# Side-chain choices in a minibinder for Rpo5

The starting design is a 92-residue minibinder that lays its first and third helices, with part of a strand, against Rpo5, a DNA-directed RNA polymerase subunit from Thermoplasma acidophilum.

Target sequence: MAKFNVLDHNLVPEHHIVPEEEEKNILKELNIEKEFLPKISPNDPAIKALEAVHGKIKEGTIIKIVRKSPTMGHSVYYRVVASEVFK

Starting binder: GPSKDDVVQEFKDIAAEALKYARDNGKSKKIIDNAQRKFDAFISELAKADYVVETINGEPVLIFKSGKIVPLEDVFMEMDKIIFENVFGVDQ

Predicted complex (target, then binder):
């Protein structure tokens, strides 16, 4: 355990890669098209930390974010990896 | 549900914990002071803005007097960015 990964720290929420086979069910439950999900940059430090463990994460990958906080409670959010080069 | 004061206090607690992490991990005084400034600016804006916190469909949201509605999760994502960029990231 020589290497510290920032995603293991209590200061930030959990980040999980959603497997492709689960995406359709999640989008159906949320009643949203993938393109309308909130975005997360491929250069986001959380994405870089995930890549250190899991290898390259391609655009279009859905990330599950699990937050536990006094004001939010236990919440689950989804973001899609997308470049912000568009206008 | 949470009040505005509850929200502001949680972000103060998060900032304090992030600054403790930076000190415990040997970050320079310059990095710690810069992170402190970023947290203070963020929390000050959050504290002085004129909004209420409501729960809509199980989700806490900020409702500003302008009528703007901002999910609390979006506010947390902004704090996450400050932590990553100023506490975990390399100083510019």

Helix 1 reaches target Leu11 and Thr71. Helix 3 runs from target Arg67 and Arg79 to a nonpolar patch around target Val6, Val12 and Pro45. All structures and outcomes here come from computer prediction, with nothing measured at the bench.

Each variant is built from and compared with the parent, the best design so far. Residues belong to the binder unless marked as the target's.

## Around target Leu11 and the binder's strand

Problem: Ile83 grazes target Leu11, and Phe88 rests against target Val6, His9 and Leu11. What do I83Y and F88Y do in helix 3?

Solution: The variant ranks worse, and the parent stays. No reliable pose emerges, so a cost for burying hydroxyls in a largely nonpolar patch is only a guess.

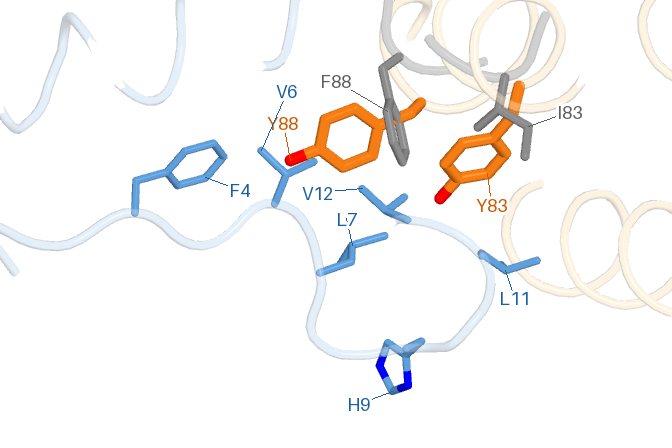
I83Y and F88Y near target Val6, His9 and Leu11, with old side chains gray, new ones orange and target residues blue. Only one of the repeated predictions is pictured each time, with dashes for its possible hydrogen bonds; the text follows the consensus of the predictions, so the two can differ.

Problem: Glu17 and Ala18 in helix 1 both touch target Leu11. How do E17H and A18L fare?

Solution: This pair scores below the parent. Leucine may crowd a space sized for alanine, but the complex is too uncertain to tell.

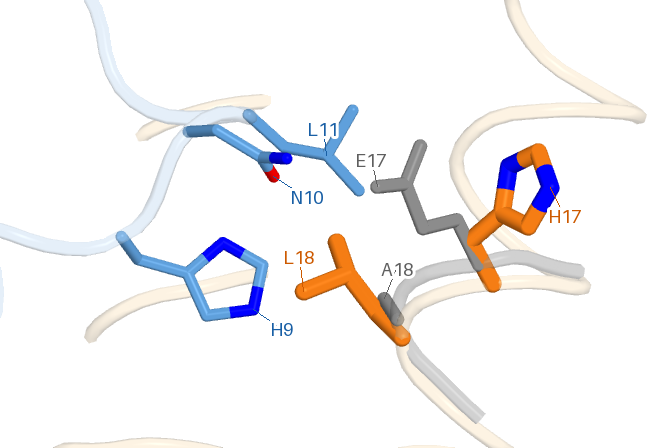
E17H and A18L beside target His9, Asn10 and Leu11.

Problem: Ala18 meets target Leu11, strand residue Glu59 hydrogen-bonds to target Tyr77, and Phe76 lies against target Arg67, Ser69 and Met72. What follows from A18I, E59M and F76K?

Solution: The variant comes out far behind in the prediction, without a dependable pose. Lysine beside target Arg67 could be repelled, though any of the three might be responsible.

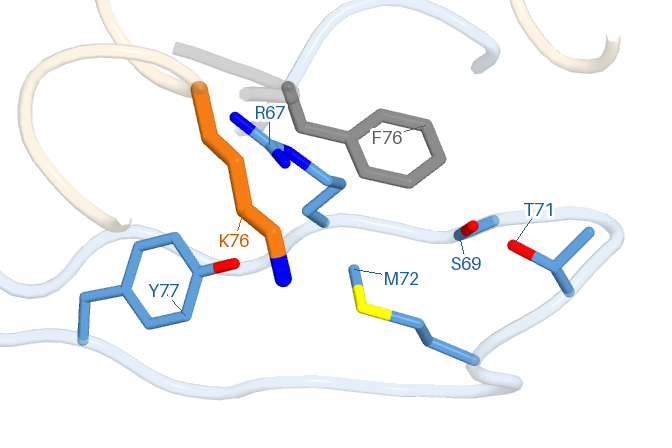
F76K among target Arg67, Ser69 and Met72.

## Helix 3 and the target's arginines

Problem: Met77 leans on target Arg79, while strand residue Phe64 has no lasting target contact. What happens with F64Y and M77H?

Solution: The modelled interaction gets much stronger, and this variant becomes the parent. His77 keeps target Arg79, adds target Ile40 and hydrogen-bonds to target Asp44. A ring that both packs and donates a hydrogen bond plausibly suits this mixed surface, although Tyr64, still off the interface, may contribute.

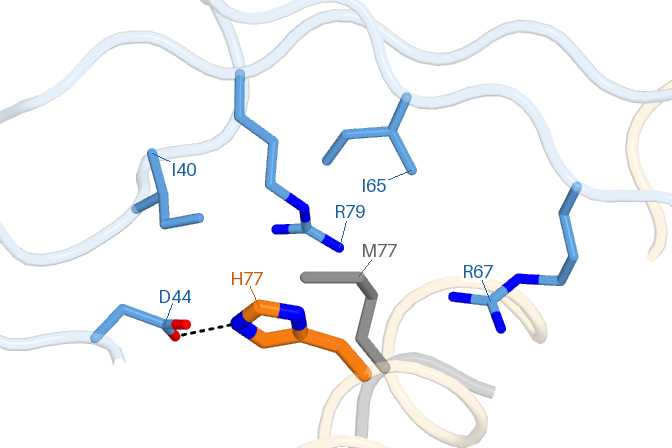
M77H with target Ile40, Asp44 and Arg79.

Problem: Tyr21 contacts target His9 and Leu11, and Pro71 has no steady partner. Glu73 forms a salt bridge with target Arg67 and touches target Tyr77. Where do Y21T, P71I and E73L rank?

Solution: They rank far worse. The binder cannot be placed with confidence, so the missing charge pair is just one candidate cause.

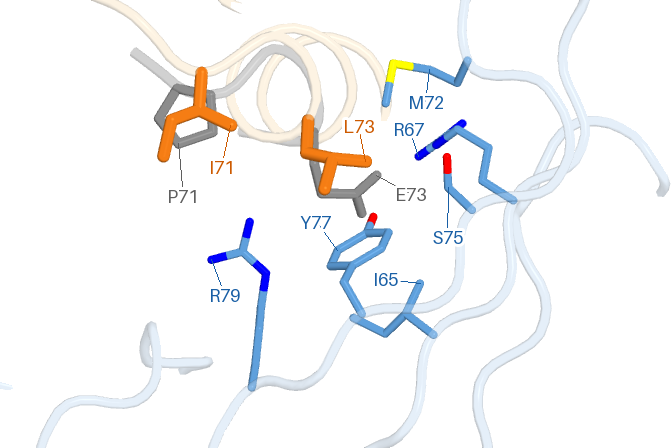
E73L and P71I near target Arg67, Met72 and Tyr77.

Problem: Glu73 pairs with target Arg67, and Phe88 covers target Val6, His9, Leu11 and Val12. How do E73Q and F88M compare?

Solution: The variant comes out behind in the prediction. Neutral Gln73 keeps target Tyr77 but loses the salt bridge, while Met88 trades target Leu11 and Val12 for target Phe4. Either loss could matter.

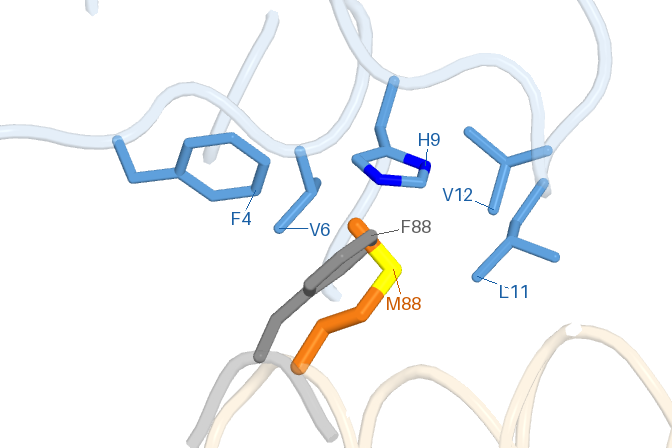
F88M against target Phe4, Val6, His9 and Leu11.

Problem: Pro2 touches target Thr71, and His77 engages target Ile40, Asp44 and Arg79. What do P2T and H77I change?

Solution: The modelled interaction gets much weaker. Thr2 retains its contact, whereas Ile77 touches only target Tyr77 and Arg79. Like methionine, isoleucine cannot donate a hydrogen bond to target Asp44, which may explain the drop.

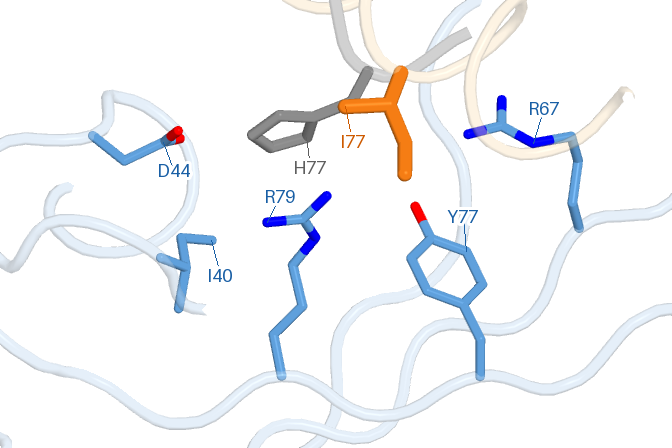
H77I near target Asp44, Tyr77 and Arg79.

Problem: Tyr21 sits against target His9 and Leu11, while Asp80 touches target Pro13 and pairs with target Arg67. What about Y21H and D80M?

Solution: The two designs rank about level, and the parent is kept. His21 hydrogen-bonds to target His9, and Met80 settles on target Leu11 and Val12. Glu10 now pairs with target Arg67, perhaps offsetting the lost bridge.

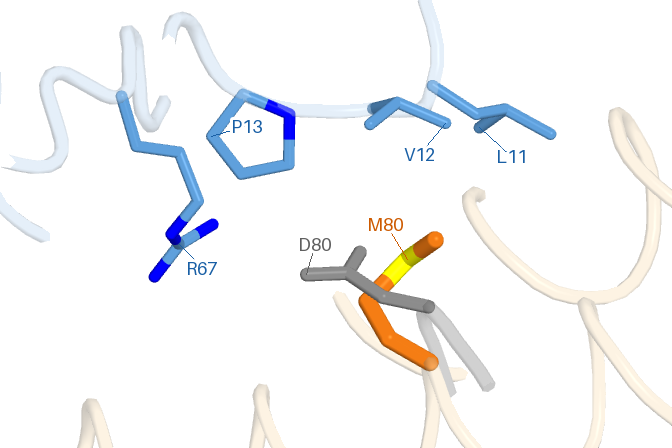
D80M among target Leu11, Val12, Pro13 and Arg67.

## The target loops at Thr71 and Asn43

Problem: Glu10 hydrogen-bonds to target Ser69 and Thr71, including the latter's backbone, and Ile83 brushes target Leu11. How do E10K and I83V fare?

Solution: This variant scores far below the parent. Lys10 touches only target Met72, and Val83 scarcely reaches target Val12. Lysine cannot accept hydrogen bonds as glutamate does, which probably loosens the hold on this loop.

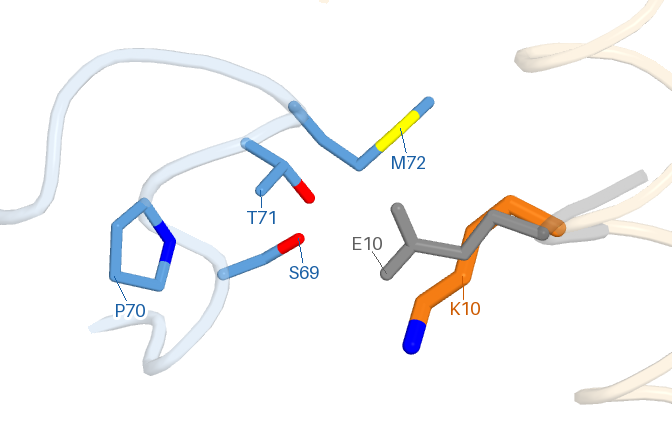
E10K beside target Ser69, Pro70, Thr71 and Met72.

Problem: Pro60 touches target Met72, while loop residues Asn57 and Asp91 lack steady partners. What comes of N57D, P60V and D91N?

Solution: The variant ranks better, and all three pass into the new parent. Asp57 stays off the interface, Val60 keeps target Met72, and Asn91 meets target Pro45 and hydrogen-bonds to the backbone of target Asn43. A neutral amide may sit more easily than an acid near target Asp44, but its effect is not isolated.

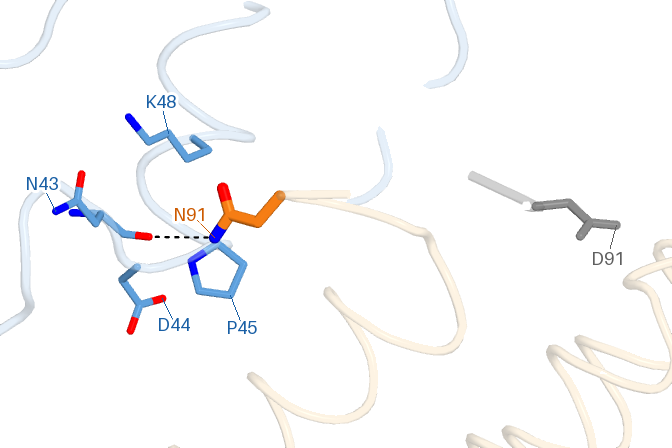
D91N near target Asn43, Asp44 and Pro45, with the old binder laid onto the new pose.

Problem: Leu72 contacts target Met72, and Glu73 meets target Arg67 and Tyr77. What is the effect of L72Y and E73V?

Solution: The pair falls far behind in the prediction. Tyr72 gains a hydrogen bond to target Thr71, and Val73 touches target Met72 and Tyr77. These apparently cannot replace the salt bridge and some lost packing by Val7 and Glu10.

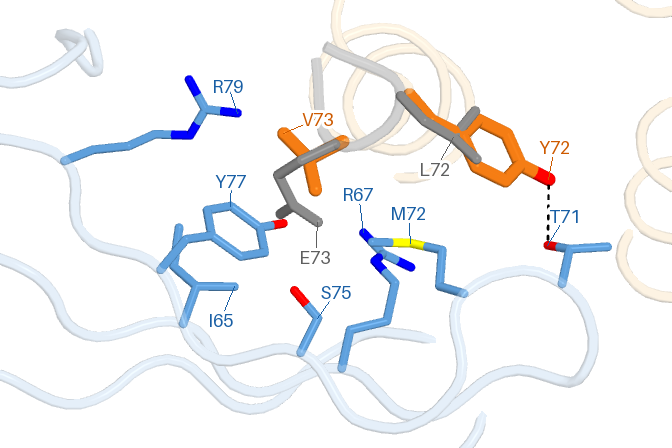
L72Y and E73V with target Arg67, Thr71, Met72 and Tyr77.

Problem: Val60 rests on target Met72, and Glu78 makes no regular contact. Where do V60P and E78K land?

Solution: The ranking hardly moves, so the parent stays. Pro60 still touches target Met72, and Lys78 has no partner. Lys81 gains a salt bridge with target Asp44 while Asn91 loses its contacts, changes that may cancel.

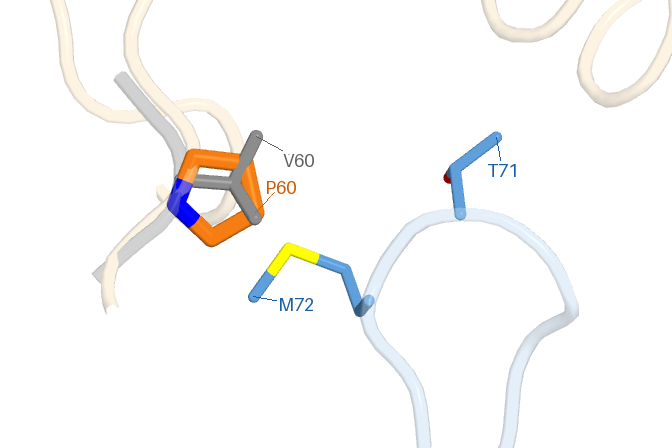
V60P beside target Thr71 and Met72.

## Along helix 3 to the binder's tail

Problem: Glu73 pairs with target Arg67, and Lys81 lies against target Asp44 and Pro45. What do E73F and K81F do?

Solution: The variant ranks far worse. Phe73 spreads over target Ile65, Tyr77 and Arg79, while Phe81 keeps only target Pro45. Every variant lacking Glu73 loses ground, suggesting that its charge matters, though each carries other substitutions.

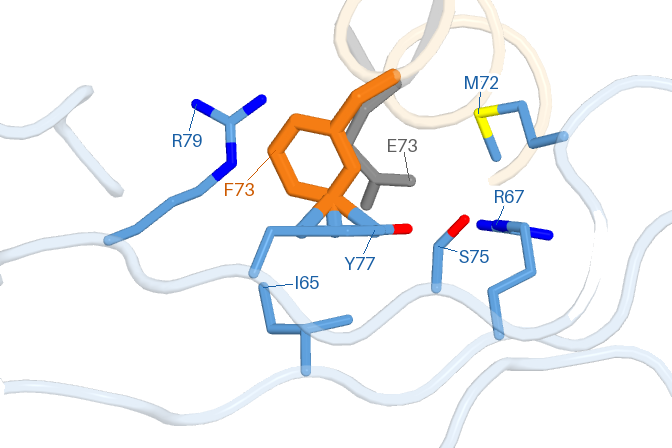
E73F among target Ile65, Arg67, Tyr77 and Arg79.

Problem: Tyr21 touches target His9 and Leu11, and Asn91 bonds to the backbone of target Asn43. How do Y21Q and N91W compare?

Solution: They score well below the parent, a large drop. Gln21 hydrogen-bonds to target His9 and Asn10, and Trp91 lies across target Asn43, Asp44 and Pro45 without the backbone bond. Losing that bond or the ring at 21 could outweigh the new contacts.

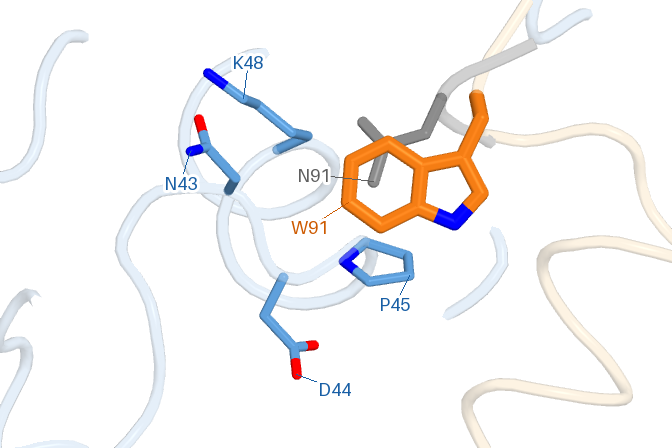
N91W against target Asn43, Asp44 and Pro45.

## The nonpolar patch and target Met72

Problem: Ile14 skims target Leu11, and Ile83 just reaches target Leu11 and Val12. What follows from I14V and I83F?

Solution: The modelled interaction weakens sharply. Val14 meets target His9 and Phe83 presses on target Leu11 and Val12, but the binder shifts, and Ala18 and Tyr21 lose contacts. The larger ring may lever helix 1 out of place.

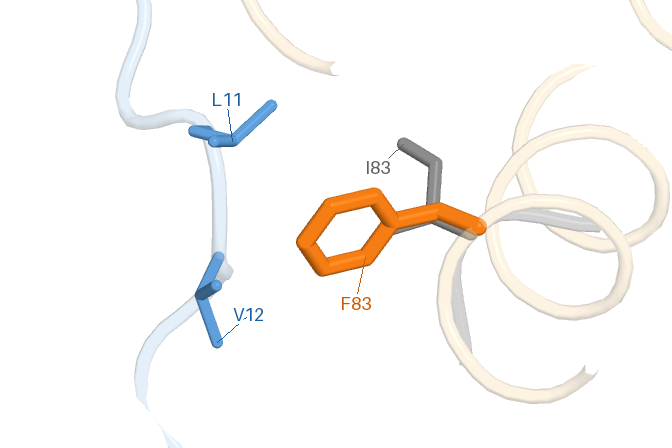
I83F near target Leu11 and Val12, with the old binder laid onto the new pose.

Problem: Glu78 has no steady partner, while Phe84 contacts target Val6, Leu7, Val12, His15, Pro45 and Ala46. What happens with E78K and F84L?

Solution: This variant comes out ahead in the prediction and becomes the parent. Leu84 keeps target Leu7, Val12, Pro45 and Ala46, and Lys78 remains unengaged. Lys81 forms a salt bridge with target Asp44, as it does in the level-ranking E78K variant. Leucine may therefore fit the patch more comfortably, though F84L is never tested alone.

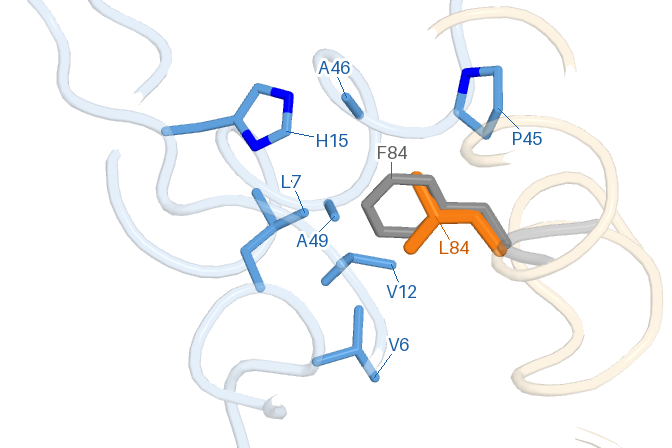
F84L among target Leu7, Val12, Pro45 and Ala46.

Problem: Lys48 in helix 2 makes no lasting target contact, and Val60 touches target Met72. How do K48S and V60P fare?

Solution: The variant scores about the same, and neither substitution is kept. Ser48 stays off the interface and Pro60 holds target Met72, suggesting that proline and valine both serve here.

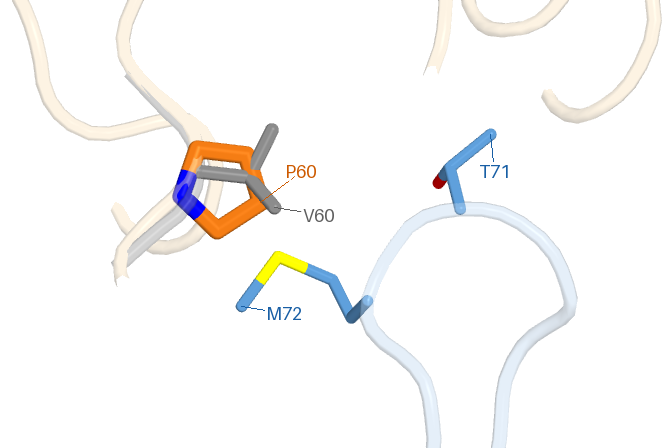
V60P with target Thr71 and Met72.

## What Rpo5 asks of a binder

The best design carries N57D, P60V, F64Y, M77H, E78K, F84L and D91N. It ranks far better than the start, and its interface is confidently predicted.

Final binder: GPSKDDVVQEFKDIAAEALKYARDNGKSKKIIDNAQRKFDAFISELAKADYVVETIDGEVVLIYKSGKIVPLEDVFHKMDKIILENVFGVNQ

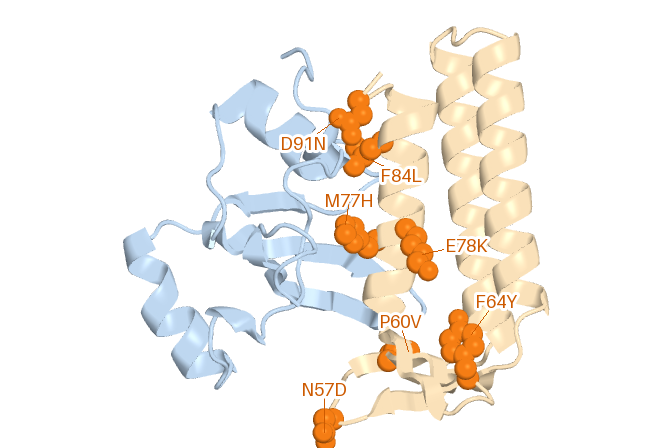
The final complex, with the target pale blue, the binder pale orange and side chains that differ from the start as orange spheres.

Because substitutions come in groups, preferences at single positions are inferences. The predictions favor specific polar partners: glutamate at 10 for target Ser69 and Thr71, glutamate at 73 for target Arg67, histidine at 77 and lysine at 81 for target Asp44, and asparagine at 91 for the backbone of target Asn43.

They also favor well-sized packing residues: Ala18 against target Leu11, Phe76 beside target Met72, and Ile83, Leu84 and Phe88 on the nonpolar patch. Position 60 accepts valine or proline, and His21 with Met80 is tolerated.

The computed rankings argue against removing the acid at 10 or 73, putting an aromatic ring at 83, enlarging 18 or 91, and giving up the ring at 21 or 76. Extra nonpolar contact seldom appears to repay the loss of a well-placed hydrogen bond or salt bridge.